Designing a minibinder against H/ACA ribonucleoprotein complex subunit 2

A histidine on a short helix is the landmark of this site on H/ACA ribonucleoprotein complex subunit 2 from Hymenolepididae. The binder is a helical protein of 94 residues. All structures and binding effects here come from evaluating computer-built interfaces, and none is measured.

Target sequence: MSDDEVEVPSDDYITVLKGMKYSERMSLAGPIAKPLADKSLKKKIAKLIKKARTQKLVACGIKDCIKQVYKKKNEGIVVMAGDVSPIDTITHLHGICYTNGIPYCYVATRFDLGDSFASNINASCVCIRPHESYRDQYDEVVQKIKELEC

Starting binder: SWLELWKKVWKVLLDLFGIKNKDIIKLVKLQIKIVDKIINDDDDDDDDDDVLDELWKESRELRRKVEKTPEYQKFSNKLNSGSYLDILKSVENQ

The predicted pose of the binder on its target:
């Protein structure tokens, strides 16, 4: 179960995703992809990721997310893509987040995560660490995730 | 320990899904071993990186062996059905 075991989306698939509204892409997320961010939360997550990247506080990929969740103890937000295939590549990270009480959610597709990076449309998951320069935005995302779990 | 909990979670999952295929069970055990190694990885120990690389190679090879079988499709469909989350909550409450 490594990041290179995740199926790489085709160029045709990516082209279709780019033509869709986020609400339409949400229908592509599998049933395991819960809680699933709505458009408003997805936008907040994207802005948070961009800010956290400038501080070098974003882990990308399954291995680095697992490592960060476990070693950084109760700090971090994990965001997973809802269209990752095969599904067993992501299920261990999901379970680790749940059992360790880490705030987590899904966005609809890997395109939605990759768009936030501006460089890697194949991103399957990220982990965002808090920082004083964006702490309010970080805390808002945590609160929104808790509201989705209700 | 976390490792014992994780082994228990996946044993329950495999039993409940009715998975008897030895290669799928081996794949799950290998994934658990990989997670354990990631968690216990010392960032300054290059030997751990070599071990992880070999485990990932084994994982890729085993996945290629099983991924087209009906039994793997059953496993994948069961995970994707959402029942995984219910099982995880059940095992945690024990």

That histidine is the target's H92, initially surrounded by the binder's W6, W10, Q31 and V35. Nearby on the target lie a loop running from S85 to D88, a helix bearing K63 and Y70, and an acidic N-terminal tail. Replacements always refer to the binder, and each variant is made from and compared with the running best.

With W6L + S59H + R63Y, the modelled interface deteriorates. Leucine still touches the target's H92 but cannot keep tryptophan's hydrogen bond. H59 trades bonds to the target's M1 and E5 for one to D88, while Y63 bonds to S85 but gives up arginine's salt bridges to E5 and D88. Losing positive charge beside these acids may contribute.

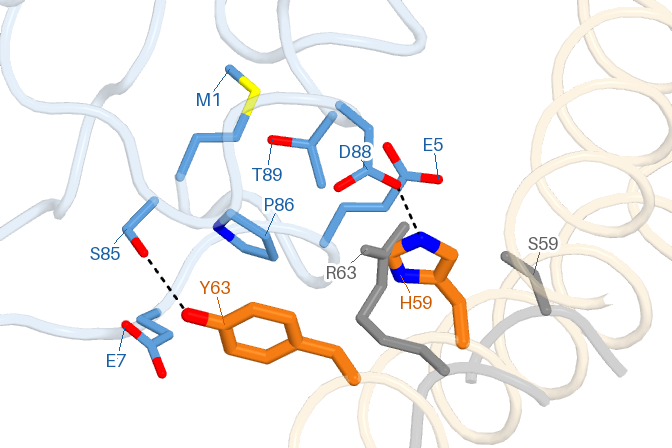
R63Y and S59H near target E5, S85 and D88, with old side chains gray, new ones orange and target residues blue. These views use one predicted model apiece and draw its polar contacts as dashes; only those that persist from model to model count as bonds in the text.

Q31T + R60L + L79S has a negative predicted effect. The pose shifts, and T31 keeps a hydrogen bond to the target's H92 but not D88. L60 loses arginine's salt bridge to the target's D4, and little S79 abandons leucine's contacts with I87, D88 and T91.

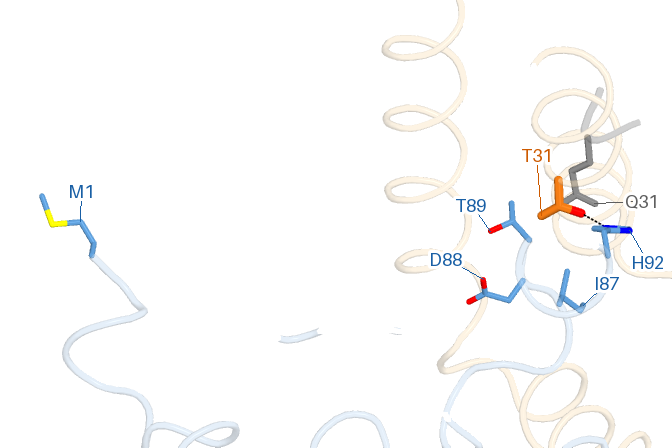
Q31T beside target D88 and H92.

Computed binding goes down with I39Y + K89E + E92D. Y39 meets the target's Y70, as isoleucine did. On the binder's last helix, E89 only grazes the target's Y98 and the shorter D92 loses its hydrogen bond to that ring, so a looser hold there is one possible cause.

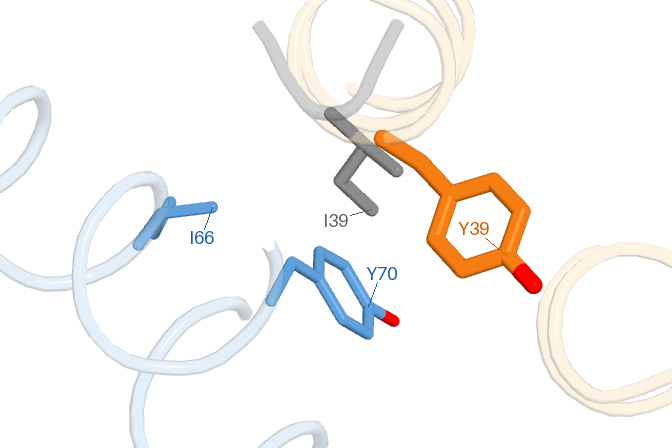
I39Y beside target I66 and Y70.

I34V + L79D is computed to be unfavorable. The binder's I34 had little contact to lose, whereas L79 lay against the target's I87, D88 and T91. Aspartate leaves that patch, plausibly because a short acid is a poor substitute for leucine beside another acid.

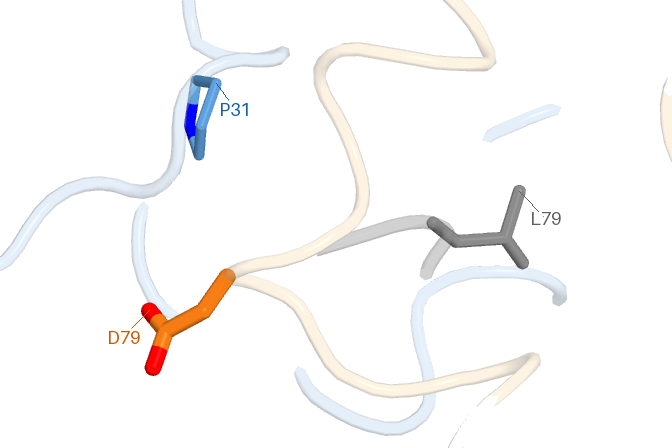
L79D near target P31, with the old binder laid onto the new pose.

N80S improves the modelled interface and becomes the running best. Asparagine in this binder loop only brushed the target, while serine forms a backbone-to-backbone hydrogen bond with the target's I32. The smaller side chain may let the chains approach more closely.

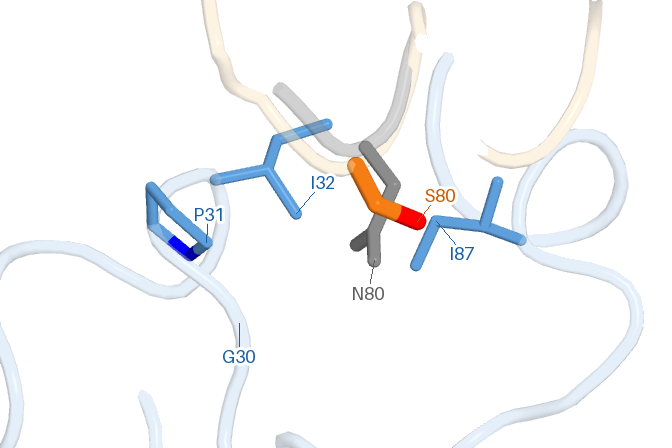
N80S near target P31, I32 and I87.

For R60H + Y84Q, computed binding hardly moves, and the pair is dropped. H60 retains little of arginine's contact with the target's E5. Q84 hydrogen-bonds to the target's T91 but loses tyrosine's packing against I32 and T91. New contacts elsewhere, including a salt bridge from binder D49 to target K63, may compensate.

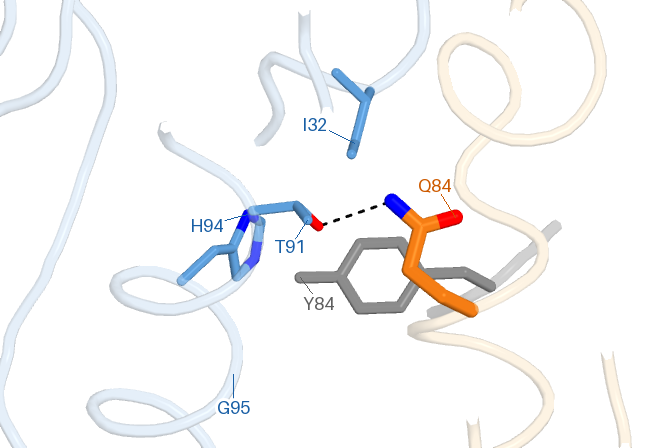
Y84Q beside target I32, T91 and G95.

L88D + K89L has a strongly negative predicted effect. Both original side chains, in the binder's last helix, rested against the target's Y98, and neither replacement holds it. An aromatic ring suits leucine or the long aliphatic stem of lysine, and probably offers little to a short carboxylate.

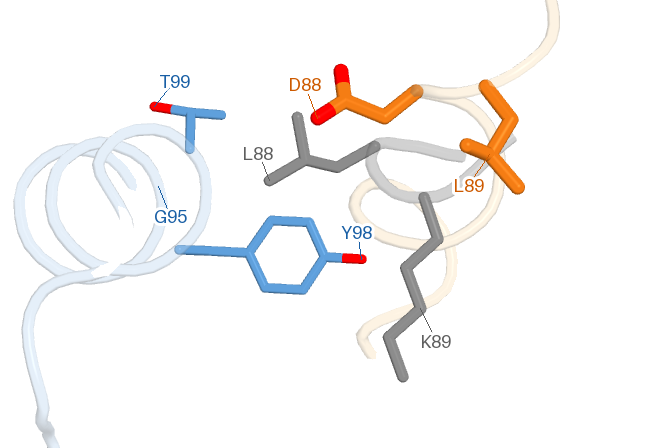
L88D and K89L near target Y98 and T99.

Computed binding goes up with W56F + G82E, the new running best. On the binder's third helix, tryptophan touched the target's S2 and K63, while phenylalanine lies against D4, E5 and I62. E82 has no lasting contact. The pose shifts, bringing binder W10 and L27 onto target I87 and giving W10 a hydrogen bond to H92. This reseating may matter more than either side chain's own contacts.

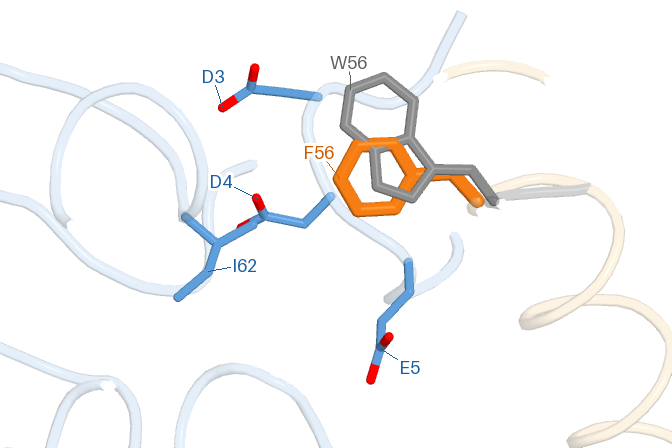
W56F near target D4, E5 and I62, with the old binder laid onto the new pose.

The modelled interface deteriorates with I24V + I38L + S76N. L38 adds the target's K67 to its neighbors, and N76 gains hydrogen bonds to the backbone of I87 and D88, so these local contacts do not explain the result. However, V24 loses a faint touch on the target's I87, and binder W10 and L27 also leave it, which may outweigh the gains.

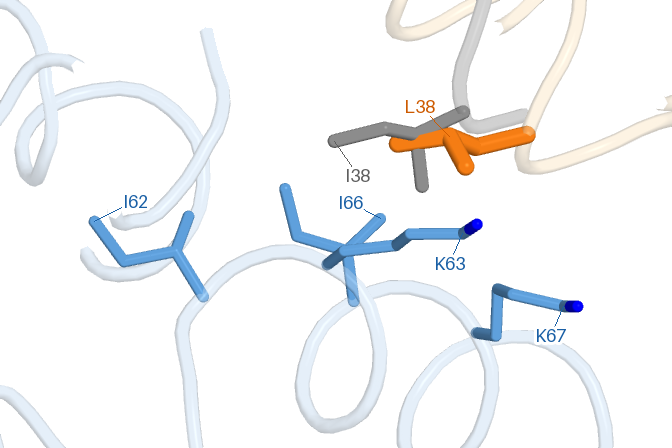
I38L beside target K63, I66 and K67.

S81T is computed to be about neutral and is not kept. Threonine preserves serine's backbone bond to the target's P31 and its contact with I32 and K34. It adds hydrogen bonds to that loop's backbone, perhaps merely replacing bonds to water.

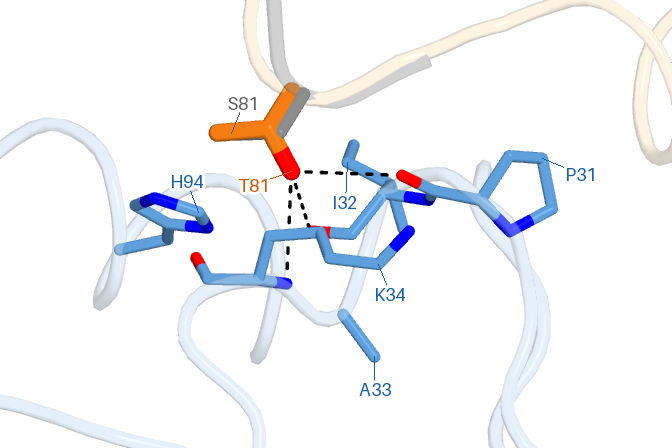
S81T beside target P31, I32 and K34.

The predicted effect of W2I + Q31N + S59A is positive, and all three carry forward. I2 keeps only the target's Y70 among tryptophan's partners. N31 sits against the target's D88 and T89 without glutamine's hydrogen bonds, and A59 gives up serine's bond to E5. Meanwhile, the binder's I32 reaches the target's H92. Smaller side chains may allow a snugger fit, though none can be credited individually.

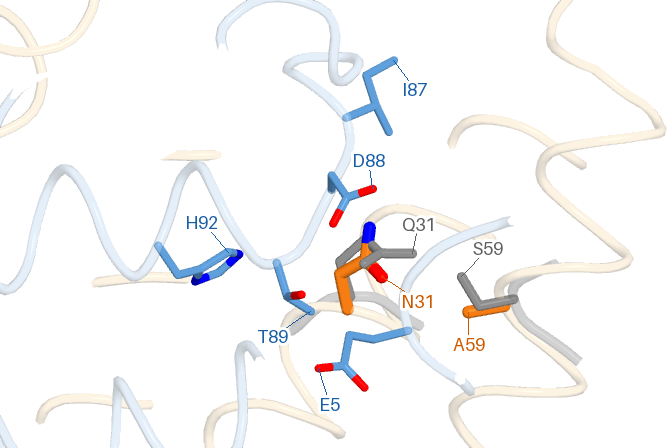
Q31N and S59A near target E5, D88 and T89.

I2K leaves computed binding essentially level and is set aside. Lysine leans on the target's Y70 just as isoleucine did, suggesting that a stretch of hydrocarbon suffices at the start of the first helix.

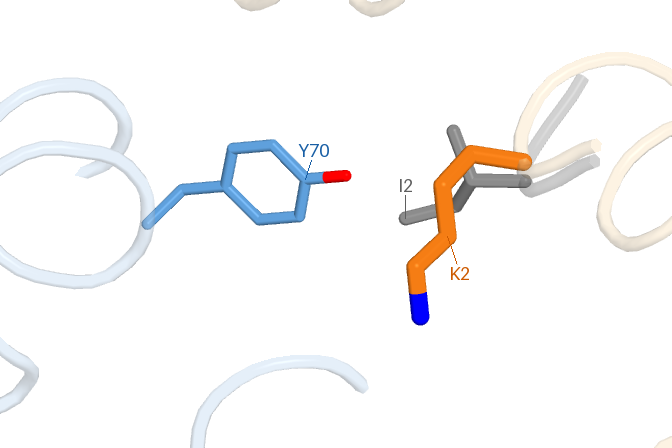
I2K beside target Y70.

L27N is computed to be unfavorable. On the binder's second helix, it exchanges leucine's contact with the target's I87 for a hydrogen bond to D88. Further along that helix, contacts with the target's T89 and H92 also disappear. As a lone replacement, it is good evidence that a nonpolar partner for I87 is worth more here than the new bond.

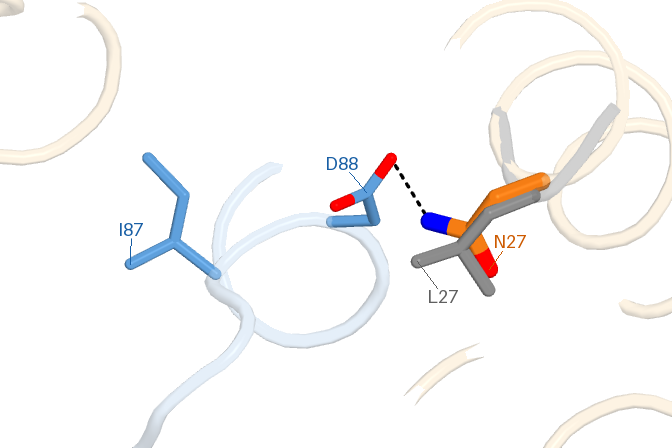
L27N near target I87 and D88.

With I2F + I39V + S81K, the modelled interface is about unchanged, so the running best stands. F2 and V39 both keep the target's Y70, and F2 also reaches I96. K81 retains the backbone bond to the target's P31 and adds a salt bridge to E149. Binder F56 and R60 lose contacts with the acidic tail, possibly offsetting these gains.

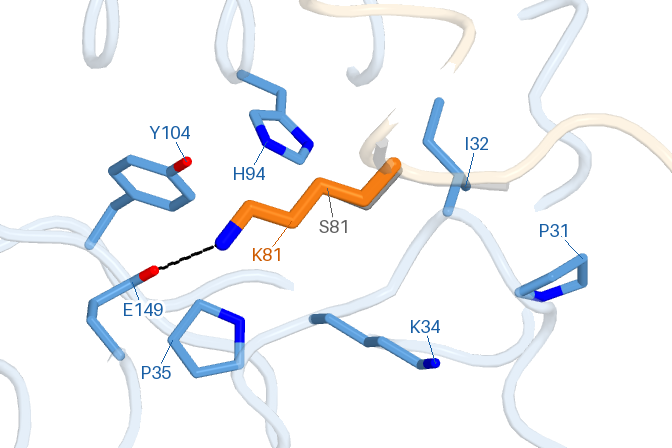
S81K near target P31, K34 and E149.

Computed binding falls sharply with K78W + S80M + L88Q. W78 finds no steady partner, while M80 presses against the target's P31 and P86, which serine at most skimmed. Q88 replaces leucine's packing against the target's G95 with hydrogen bonds to G95 and T99. Crowding in the loop or polarity at position 88 could be responsible.

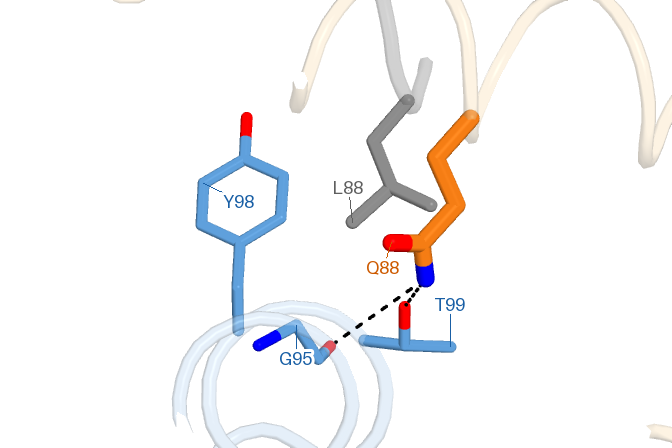
L88Q beside target G95, Y98 and T99.

R63D + S80L is computed to be highly unfavorable. Reversing the charge at binder position 63 removes the salt bridge to the target's D88 and puts an acid in an already acidic neighborhood. L80 contacts the target's P31, and like methionine it may be too bulky for this loop.

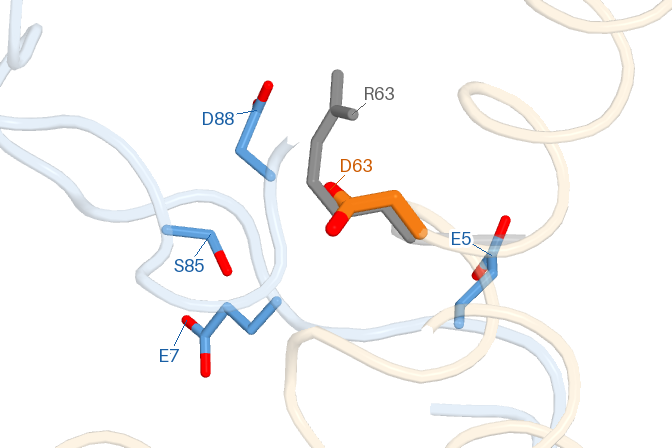
R63D near target E5, S85 and D88.

E92R has no clear predicted effect and is not adopted. Arginine lies against the target's T99 where glutamate hydrogen-bonded to it, suggesting that this spot near the binder's C-terminus accepts a long side chain of either charge.

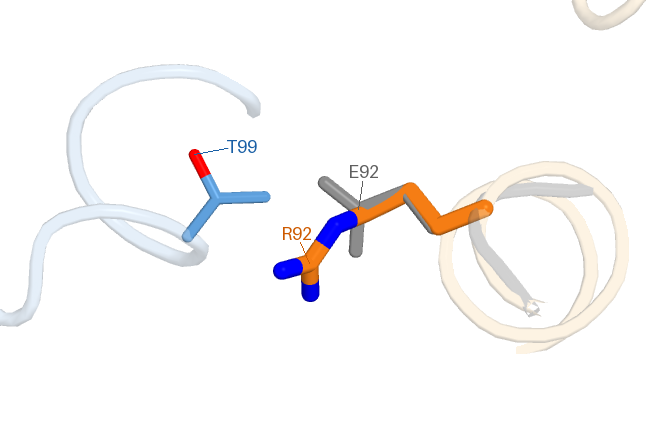
E92R beside target T99.

The overall best carries W2I + Q31N + W56F + S59A + N80S + G82E. Its predicted binding is far better than the starting design's, and its interface is modelled with confidence.

Final binder: SILELWKKVWKVLLDLFGIKNKDIIKLVKLNIKIVDKIINDDDDDDDDDDVLDELFKEARELRRKVEKTPEYQKFSNKLSSESYLDILKSVENQ

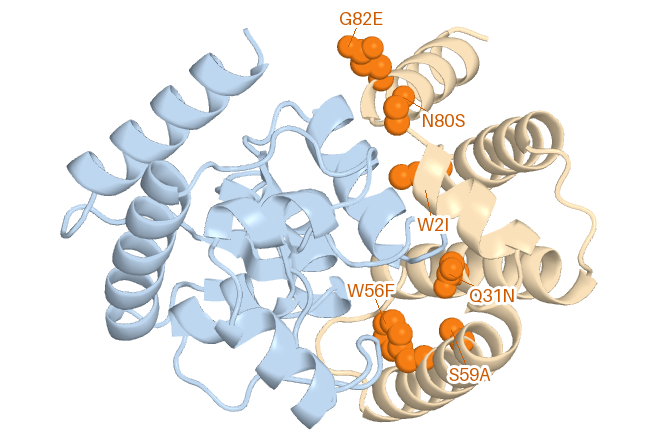
The final complex, with the target pale blue, the binder pale orange and side chains that differ from the start as orange spheres.

The predictions favor enclosing the target's H92 with the binder's W6, W10, I32 and V35, and covering the target's I87 with nonpolar side chains. Leucine at binder position 27 has the most direct support, while a compact N31 and F56 belong to favorable combinations. They also favor arginine at 63 opposite the target's D88, leucine at 79, a small serine at 80 beside the target's P31 and I32, and leucine at 88 against the helix bearing G95 and Y98. Evidence for 63, 79 and 88 comes only from combined replacements.

Binder positions 2, 81 and 92 appear to tolerate several side chains, including charged ones. The things to avoid, on these predictions, are bulk at 80, loss of the positive charge at 63, and polar side chains at 27, 79 or 88, even when they offer a new hydrogen bond.